# Mutating a minibinder against a spore cortex-lytic enzyme

Target, a spore cortex-lytic enzyme from Bacillota (possibly one domain): MPKRIKPWLSVFLCIGCFGLLGGEYVSHAANAGKSSHGFTANDIRMMAQAVYGEARGEPYVGQVAIAAVILNRLESEQFPNTVSGVIFQPGAFTAVADGQIWLKPNETAKKAVMDAINGWDPTGNCLYYFNPATATSKWIWSRPQVKRIGKHIFCK

Starting minibinder, 68 residues: QTPDELYREFERAWLDFFERFAGRDIYRLEPYMPEMNRIYREFEQSADPESMRRAFREFLRLMERAEQ

In silico complex, binder last:
């Protein structure tokens, strides 16, 4: 069974204004003992599709950063505990909303995923990111900002 | 039923649907994603529980079609 799912999404770029869930979801995470190397070929391909759709125009470190956010969410009790669950969580990724996730990923995106799986996290354990040029969510702007990489601010 | 409860139910149904498809071939979802994204936006932008329920019912009908 999937573990606790983050009930609250950071919807970047495609944000409607409805993400204001004041209540706490009490989703109980299992122990998140998933290893960085427990991914199927389909999982890796799907992460690469998400990175490609979200960040193919970003510097390489920014592509690794997006992959790292996916992995950090997988480790967090606040989020789904499968790769598909994290990527397709409603409103979670612009690439899902605009269909770019279905594009074939390039080798650069696949390498970025593997670098993140192998432990490279340029974000310092961030769970969120947003484009400050387009983001309107008061909540996401209030998060502790850690680093800007390319067009994105990564936050906790 | 509160908007928070409706959101949690919608998210659970959404993720359960993905889980049924993602286990083998997530690309089966691609043809449905434009409609799913529209329904999500309607649900997210709804001002009241009844509008949220309408969007949720649309999603349930989509699930039925996809699973035939």
């Amino acid at each position: 069974m999937p573990k606790r799912i983050k009930p609250w999404l950071s919807v970047f770029l495609c944000i409607g204004c409805f993400g204001l869930l004041g209540g706490e979801y009490v989703s109980h995470a299992a122990n998140a003992g998933k290893s960085s190397h427990g991914f199927t070929a389909n999982d890796i391909r799907m992460m690469a599709q998400a990175v490609y759709g979200e960040a193919r125009g970003e510097p390489y470190v920014g592509q690794v950063a997006i992959a790292a956010v996916i992995l950090n969410r997988l480790e967090s009790e606040q989020f789904p505990n499968t790769v598909s669950g994290v990527i397709f969580q409603p409103g979670a990724f612009t690439a899902v909303a605009d269909g770019q996730i279905w594009l074939k990923p390039n080798e650069t995106a696949k390498k970025a995923v593997m670098d993140a799986i192998n432990g490279w996290d340029p974000t310092g354990n961030c769970l969120y990111y947003f484009n400050p040029a387009t983001a309107t969510s008061k909540w996401i702007w209030s998060r502790p900002q850690v680093k800007r990489i390319g067009k994105h601010i990564f936050c906790k | 039923q509160t908007p928070d409860e409706l959101y949690r139910e919608f998210e659970r149904a959404w993720l359960d649907f993905f889980e049924r498809f993602a286990g083998r071939d997530i690309y089966r979802l691609e043809p449905y994603m434009p409609e799913m994204n529209r329904i999500y936006r309607e649900f997210e932008q709804s001002a009241d529980p009844e509008s949220m329920r309408r969007a949720f019912r649309e999603f349930l009908r989509l699930m039925e079609r996809a699973e035939q």

The site combines the target's helical residues Met46, Gln49, Gly85, Phe88, Val96, Ala97 and Trp102 with its loop residues Pro80, Gln89, Pro90 and Gly91. Binder helices 1 and 2 face it. Structures and outcomes alike are computed, not measured: each verdict on binding reflects how a structure prediction model rates the interface.

## 1. L15M

Q: What does L15M do in helix 1?

A: It is inferior to the start by the score. Leu15 rests against target Pro80 and Gly85, whereas the variant cannot be placed reliably. Branched leucine may fit better than flexible methionine.

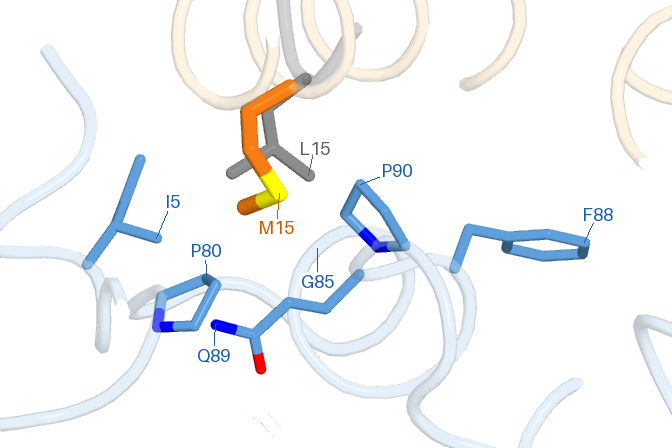
L15M overlaid on the earlier pose, old side chain gray and new orange, with target residues including Pro80 and Gly85 in blue. In every panel, a dashed line is a polar contact in that particular model; a bond that most other predictions lack is treated as absent in the text.

## 2. R24Q

Q: How does the loop mutation R24Q fare?

A: It is superior by the score and becomes the running best. Arg24 has no steady partner, while Gln24 grazes target Asn42. The binder shifts and its Leu29 meets target Trp102, so the benefit may be indirect.

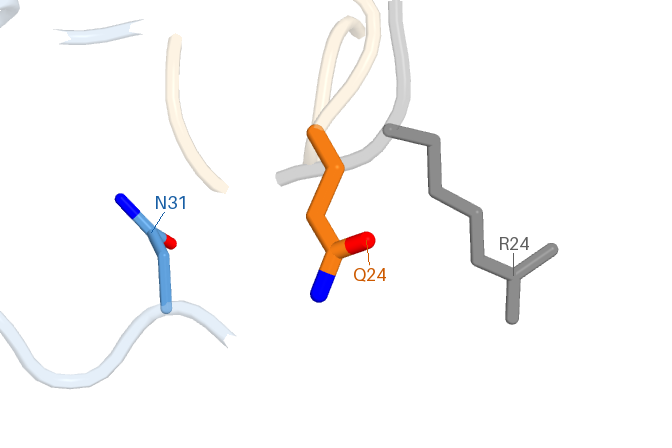
R24Q near target Asn31, with the old binder overlaid on the new pose.

## 3. G23D

Q: What about G23D, next door?

A: It is predicted to be damaging. Neither residue holds a target contact, but binder Leu29 loses target Trp102 while binder Leu15 gains target Gln89. The loop may need glycine's backbone freedom.

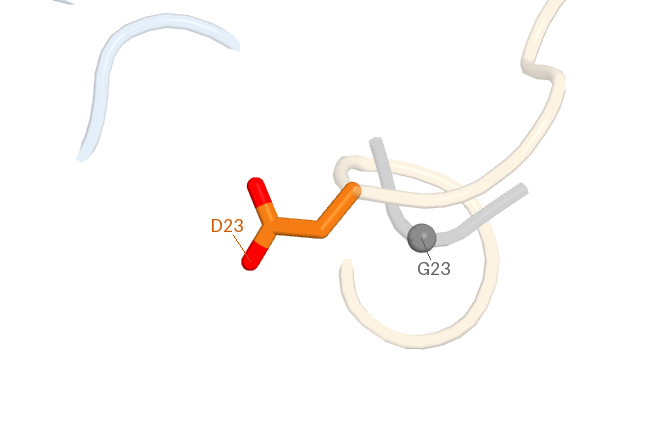
G23D, with the old binder overlaid on the new pose and no target residue nearby.

## 4. E11F

Q: What follows from E11F in helix 1?

A: The variant is far inferior by the score. Glu11 touches target Leu21 and Pro90 and hydrogen-bonds to Gln89. Phenylalanine cannot make that bond, which may be why no dependable pose emerges.

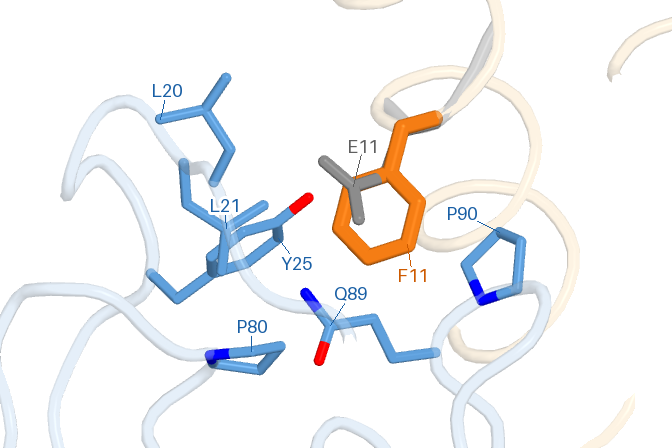
E11F overlaid on the earlier pose, near target Leu21, Gln89 and Pro90.

## 5. L15M

Q: How does L15M behave with Gln24 present?

A: Again it is predicted to be damaging. Here Leu15 lies against target Tyr25, while Met15 meets target Gly85 in a shifted pose. Binder Glu11 loses its hydrogen bond to target Gln89, a plausible cost.

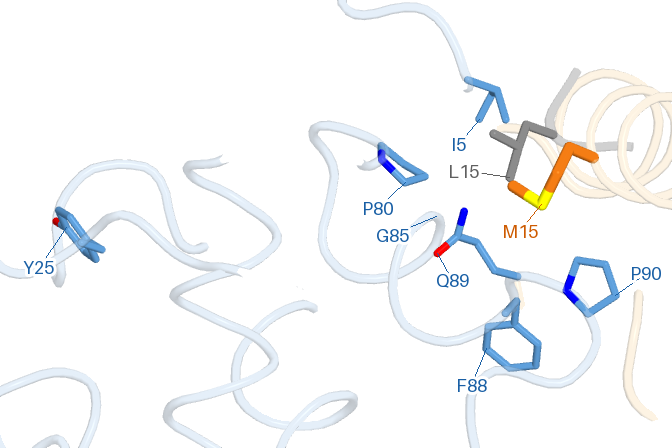
L15M near target Tyr25, Gly85 and Gln89.

## 6. L15Q

Q: And L15Q at the same position?

A: It is predicted to be severely damaging. Leucine's contact with target Tyr25 gives way to an uncertain placement, suggesting that a polar amide suits this spot poorly.

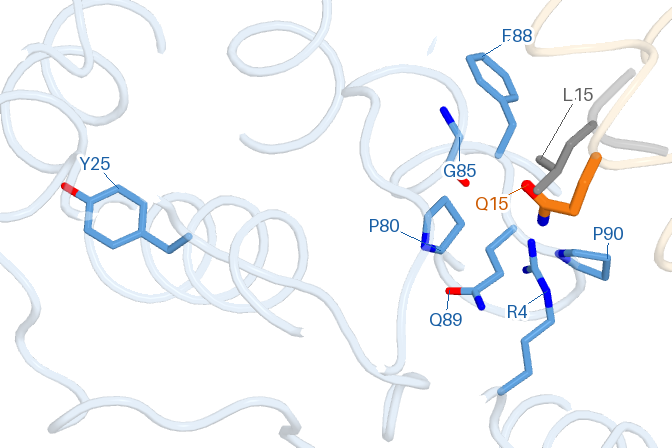
L15Q near target Tyr25, Pro80 and Gly85.

## 7. I26K

Q: What does I26K do in helix 2?

A: By the score, it is far inferior. Ile26 nestles among target Met46, Phe88 and Trp102, and the variant has no trustworthy pose. Burying a charge among these hydrophobic groups is probably costly.

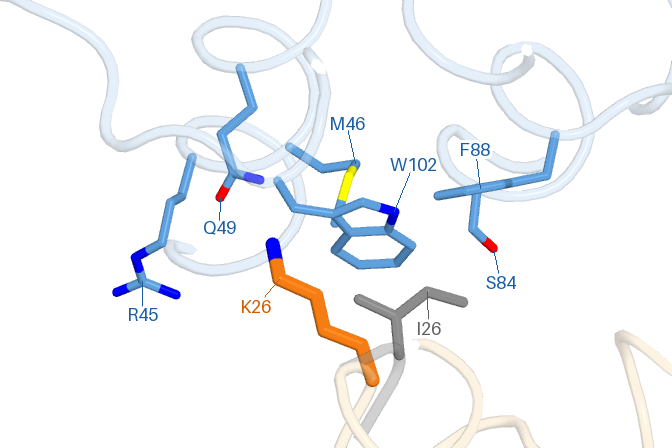
I26K overlaid on the earlier pose, near target Met46, Phe88 and Trp102.

## 8. D4S+R8H

Q: How does D4S+R8H fare in helix 1?

A: The pair is inferior by the score. Neither original residue has a steady partner, while Ser4 reaches target Phe12 and His8 target Leu20. These gains do not explain the decline, and neither mutation can be singled out.

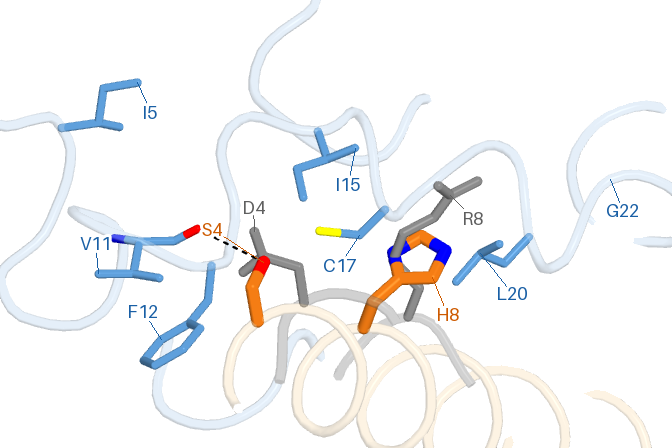
D4S+R8H with target residues including Phe12 and Leu20.

## 9. N37I

Q: What comes of N37I in helix 2?

A: It is predicted to be damaging. Isoleucine still touches target Ala97 but lacks asparagine's hydrogen bonds to the Val96 and Ala97 backbone, the likely penalty. As the pose moves, binder Glu11 and Tyr40 lose target Pro90 and Gly91 respectively, although binder Leu15 gains target Gln89 and the binder's Ala22 backbone bonds to target Asn42.

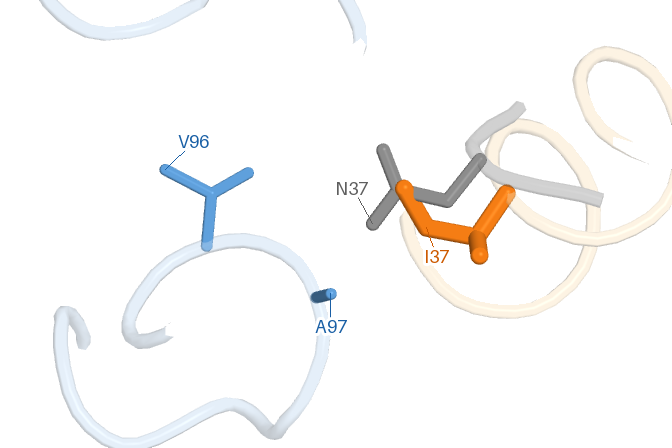
N37I beside target Val96 and Ala97.

## 10. E11D+Q24R

Q: What happens with E11D+Q24R, in helix 1 and the loop?

A: The combination is far inferior by the score. Previously Glu11 bonds to target Gln89 and Gln24 brushes target Asn42; now the pose is unreliable. Aspartate may be too short, but the earlier loop mutation is also undone, so the cause is unresolved.

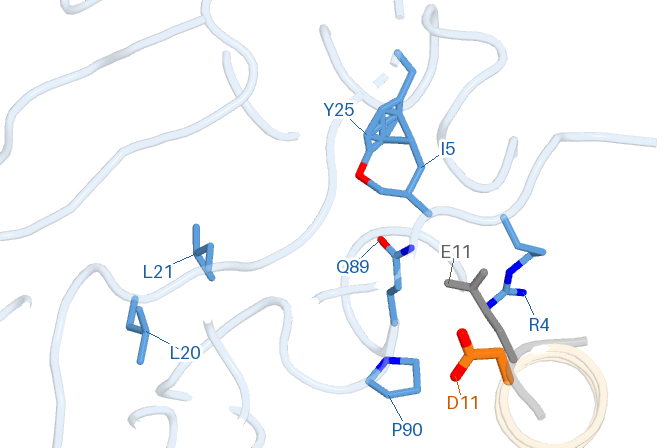
E11D near target Leu21, Gln89 and Pro90.

## 11. E30K+Y40W

Q: What does E30K+Y40W do in helix 2?

A: It is predicted to be advantageous, and both mutations join the running best. Lys30, like glutamate, lies against target Trp102, perhaps through its methylene groups. Trp40 keeps tyrosine's contact with target Pro90 but not Gly91, and the shift takes binder Leu29 off target Trp102. These contacts neither explain the gain nor divide the credit.

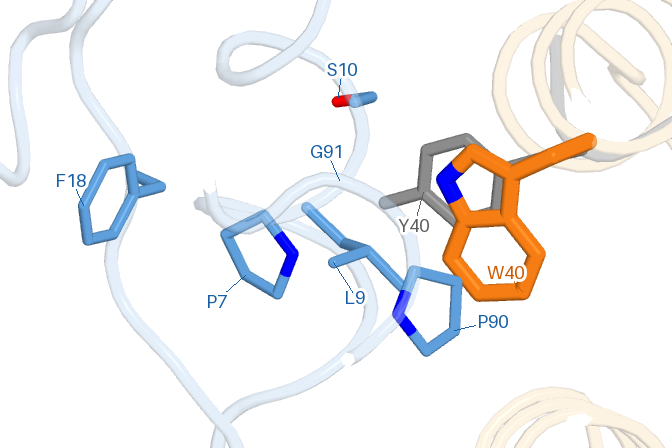
Y40W with target residues including Pro90 and Gly91.

## 12. S46A

Q: How does the loop mutation S46A fare?

A: It is predicted to be tolerated, with about the same standing, and is not kept. The pose moves, but neither serine nor alanine steadily engages the target.

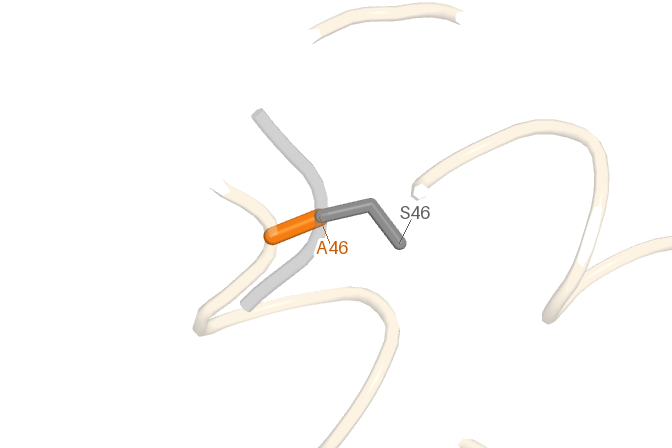
S46A, with no target residue close enough to draw.

## 13. W14F+E44Q

Q: What about W14F+E44Q, spanning helices 1 and 2?

A: The pair is predicted to be severely damaging. Phe14 touches target Phe88 and Pro90 but lacks the ring NH through which Trp14 bonds to the Phe88 backbone. Binder position 44 has no steady partner either way. In the shifted pose, binder Glu11 loses target Pro90, while the binder's Gln24 backbone bonds to target Asn42. The missing tryptophan bond is a likely cause, though not tested alone.

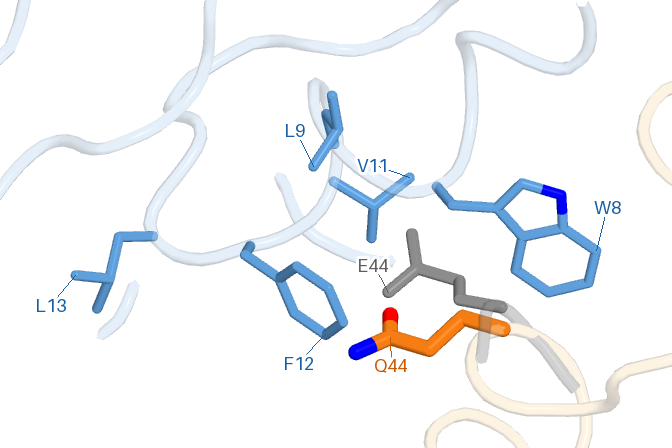
E44Q with target residues including Trp8, Leu9 and Phe12.

## 14. Y7H

Q: What follows from Y7H in helix 1?

A: The variant is about level by the score, so Tyr7 stays. Tyrosine touches target Leu9, and histidine, after a shift, target Leu21. Neither contact appears decisive.

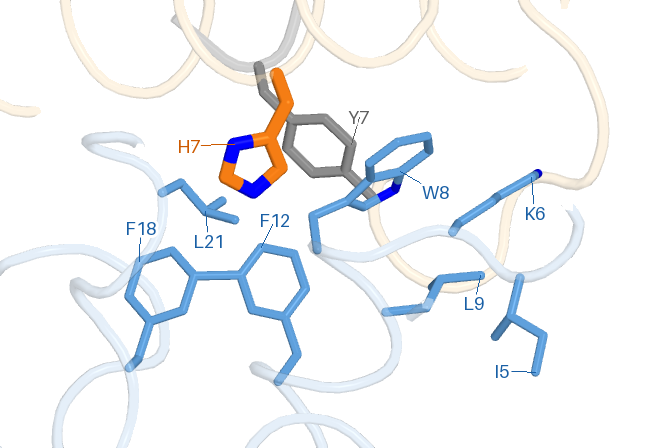
Y7H near target Leu9 and Leu21.

## 15. M33G

Q: What does M33G do in helix 2?

A: It is far inferior by the score. Met33 spans target Phe88 and Trp102, and without it the binder's placement is uncertain. Glycine removes the side chain and may also loosen the helix.

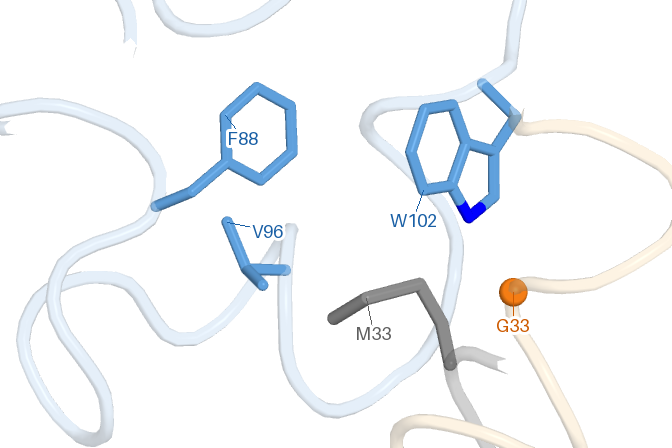
M33G near target Phe88, Val96 and Trp102.

## 16. D4I

Q: How does D4I fare, early in helix 1?

A: It is predicted to be damaging. The pose shifts, but neither residue has a steady target contact to explain this. Aspartate often stabilizes a helix's first turn, which might also bear on D4S+R8H.

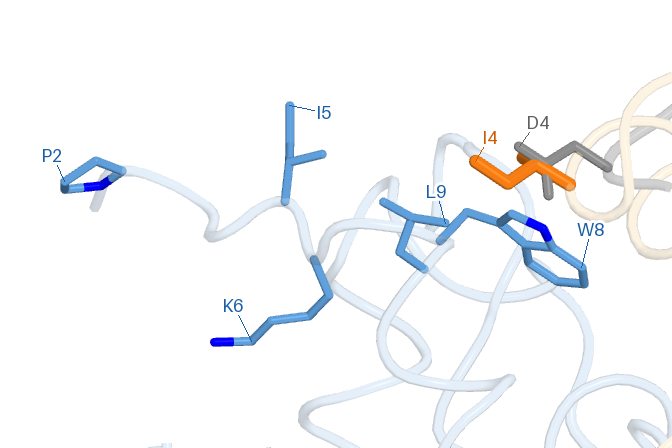
D4I near target Ile5, Lys6 and Trp8.

## 17. F18I

Q: What comes of F18I in helix 1?

A: It is superior by the score and enters the running best. Phe18 touches target Ser84 and Phe88, while Ile18 keeps only Phe88. The smaller hydrophobic side chain may let the binder settle better in its shifted pose.

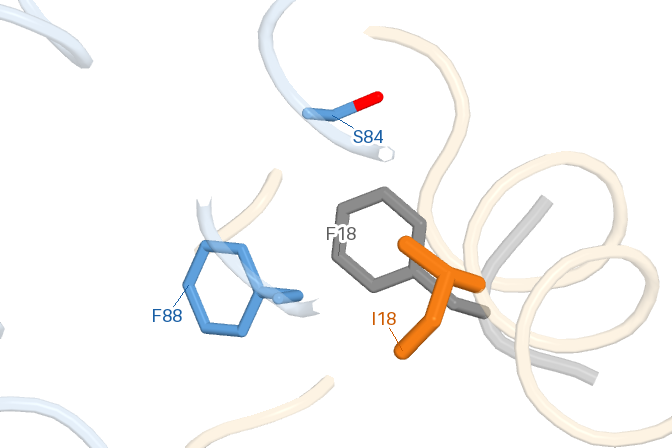
F18I beside target Ser84 and Phe88.

## 18. L15K

Q: What does L15K do in helix 1?

A: It is inferior by the score. Leu15 now covers target Pro80, Gly85 and Gln89, of which lysine retains only Pro80. The binder moves, and its Glu11 loses both target Pro90 and the bond to Gln89. As with methionine and glutamine, a longer, more flexible side chain seems a poorer fit.

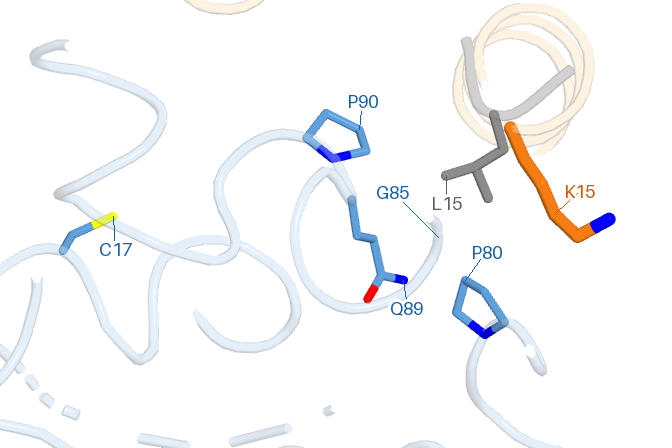
L15K near target Pro80, Gly85 and Gln89.

## The overall best and what the target wants

The overall best carries R24Q+E30K+Y40W+F18I. It is far superior to the start by the score, and its interface is predicted with confidence.

Its sequence: QTPDELYREFERAWLDFIERFAGQDIYRLKPYMPEMNRIWREFEQSADPESMRRAFREFLRLMERAEQ

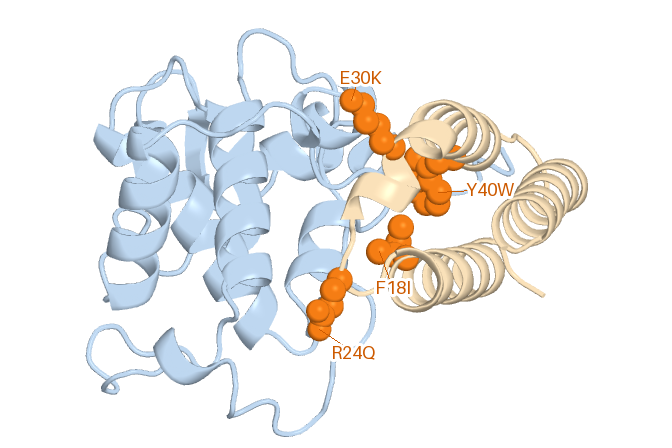
The whole final complex, target pale blue and binder pale orange, with side chains that differ from the start as orange spheres.

The predictions favor hydrophobic cover for target Phe88 and Trp102. Binder Ile26, Leu29 and Met33 touch both rings, Ile18 adds to Phe88, and Tyr27 and Lys30 add to Trp102. Binder Trp40 lies on target Pro90 and Gly91, though it and Lys30 are supported only as a pair. At binder position 15, beside target Pro80, Gly85 and Gln89, leucine outranks every replacement tried.

They also favor specific hydrogen bonds from binder to target: Glu11 to Gln89, Trp14 to the Phe88 backbone, and Asn37 to the Val96 and Ala97 backbone. In the binder's loop, they prefer Gly23 and Gln24.

They disfavor putting charge into the hydrophobic contacts at binder positions 15 and 26, stripping away the Met33 side chain, and giving up those hydrogen-bonding groups. Even binder Asp4, with no steady target contact, is predicted to be worth keeping.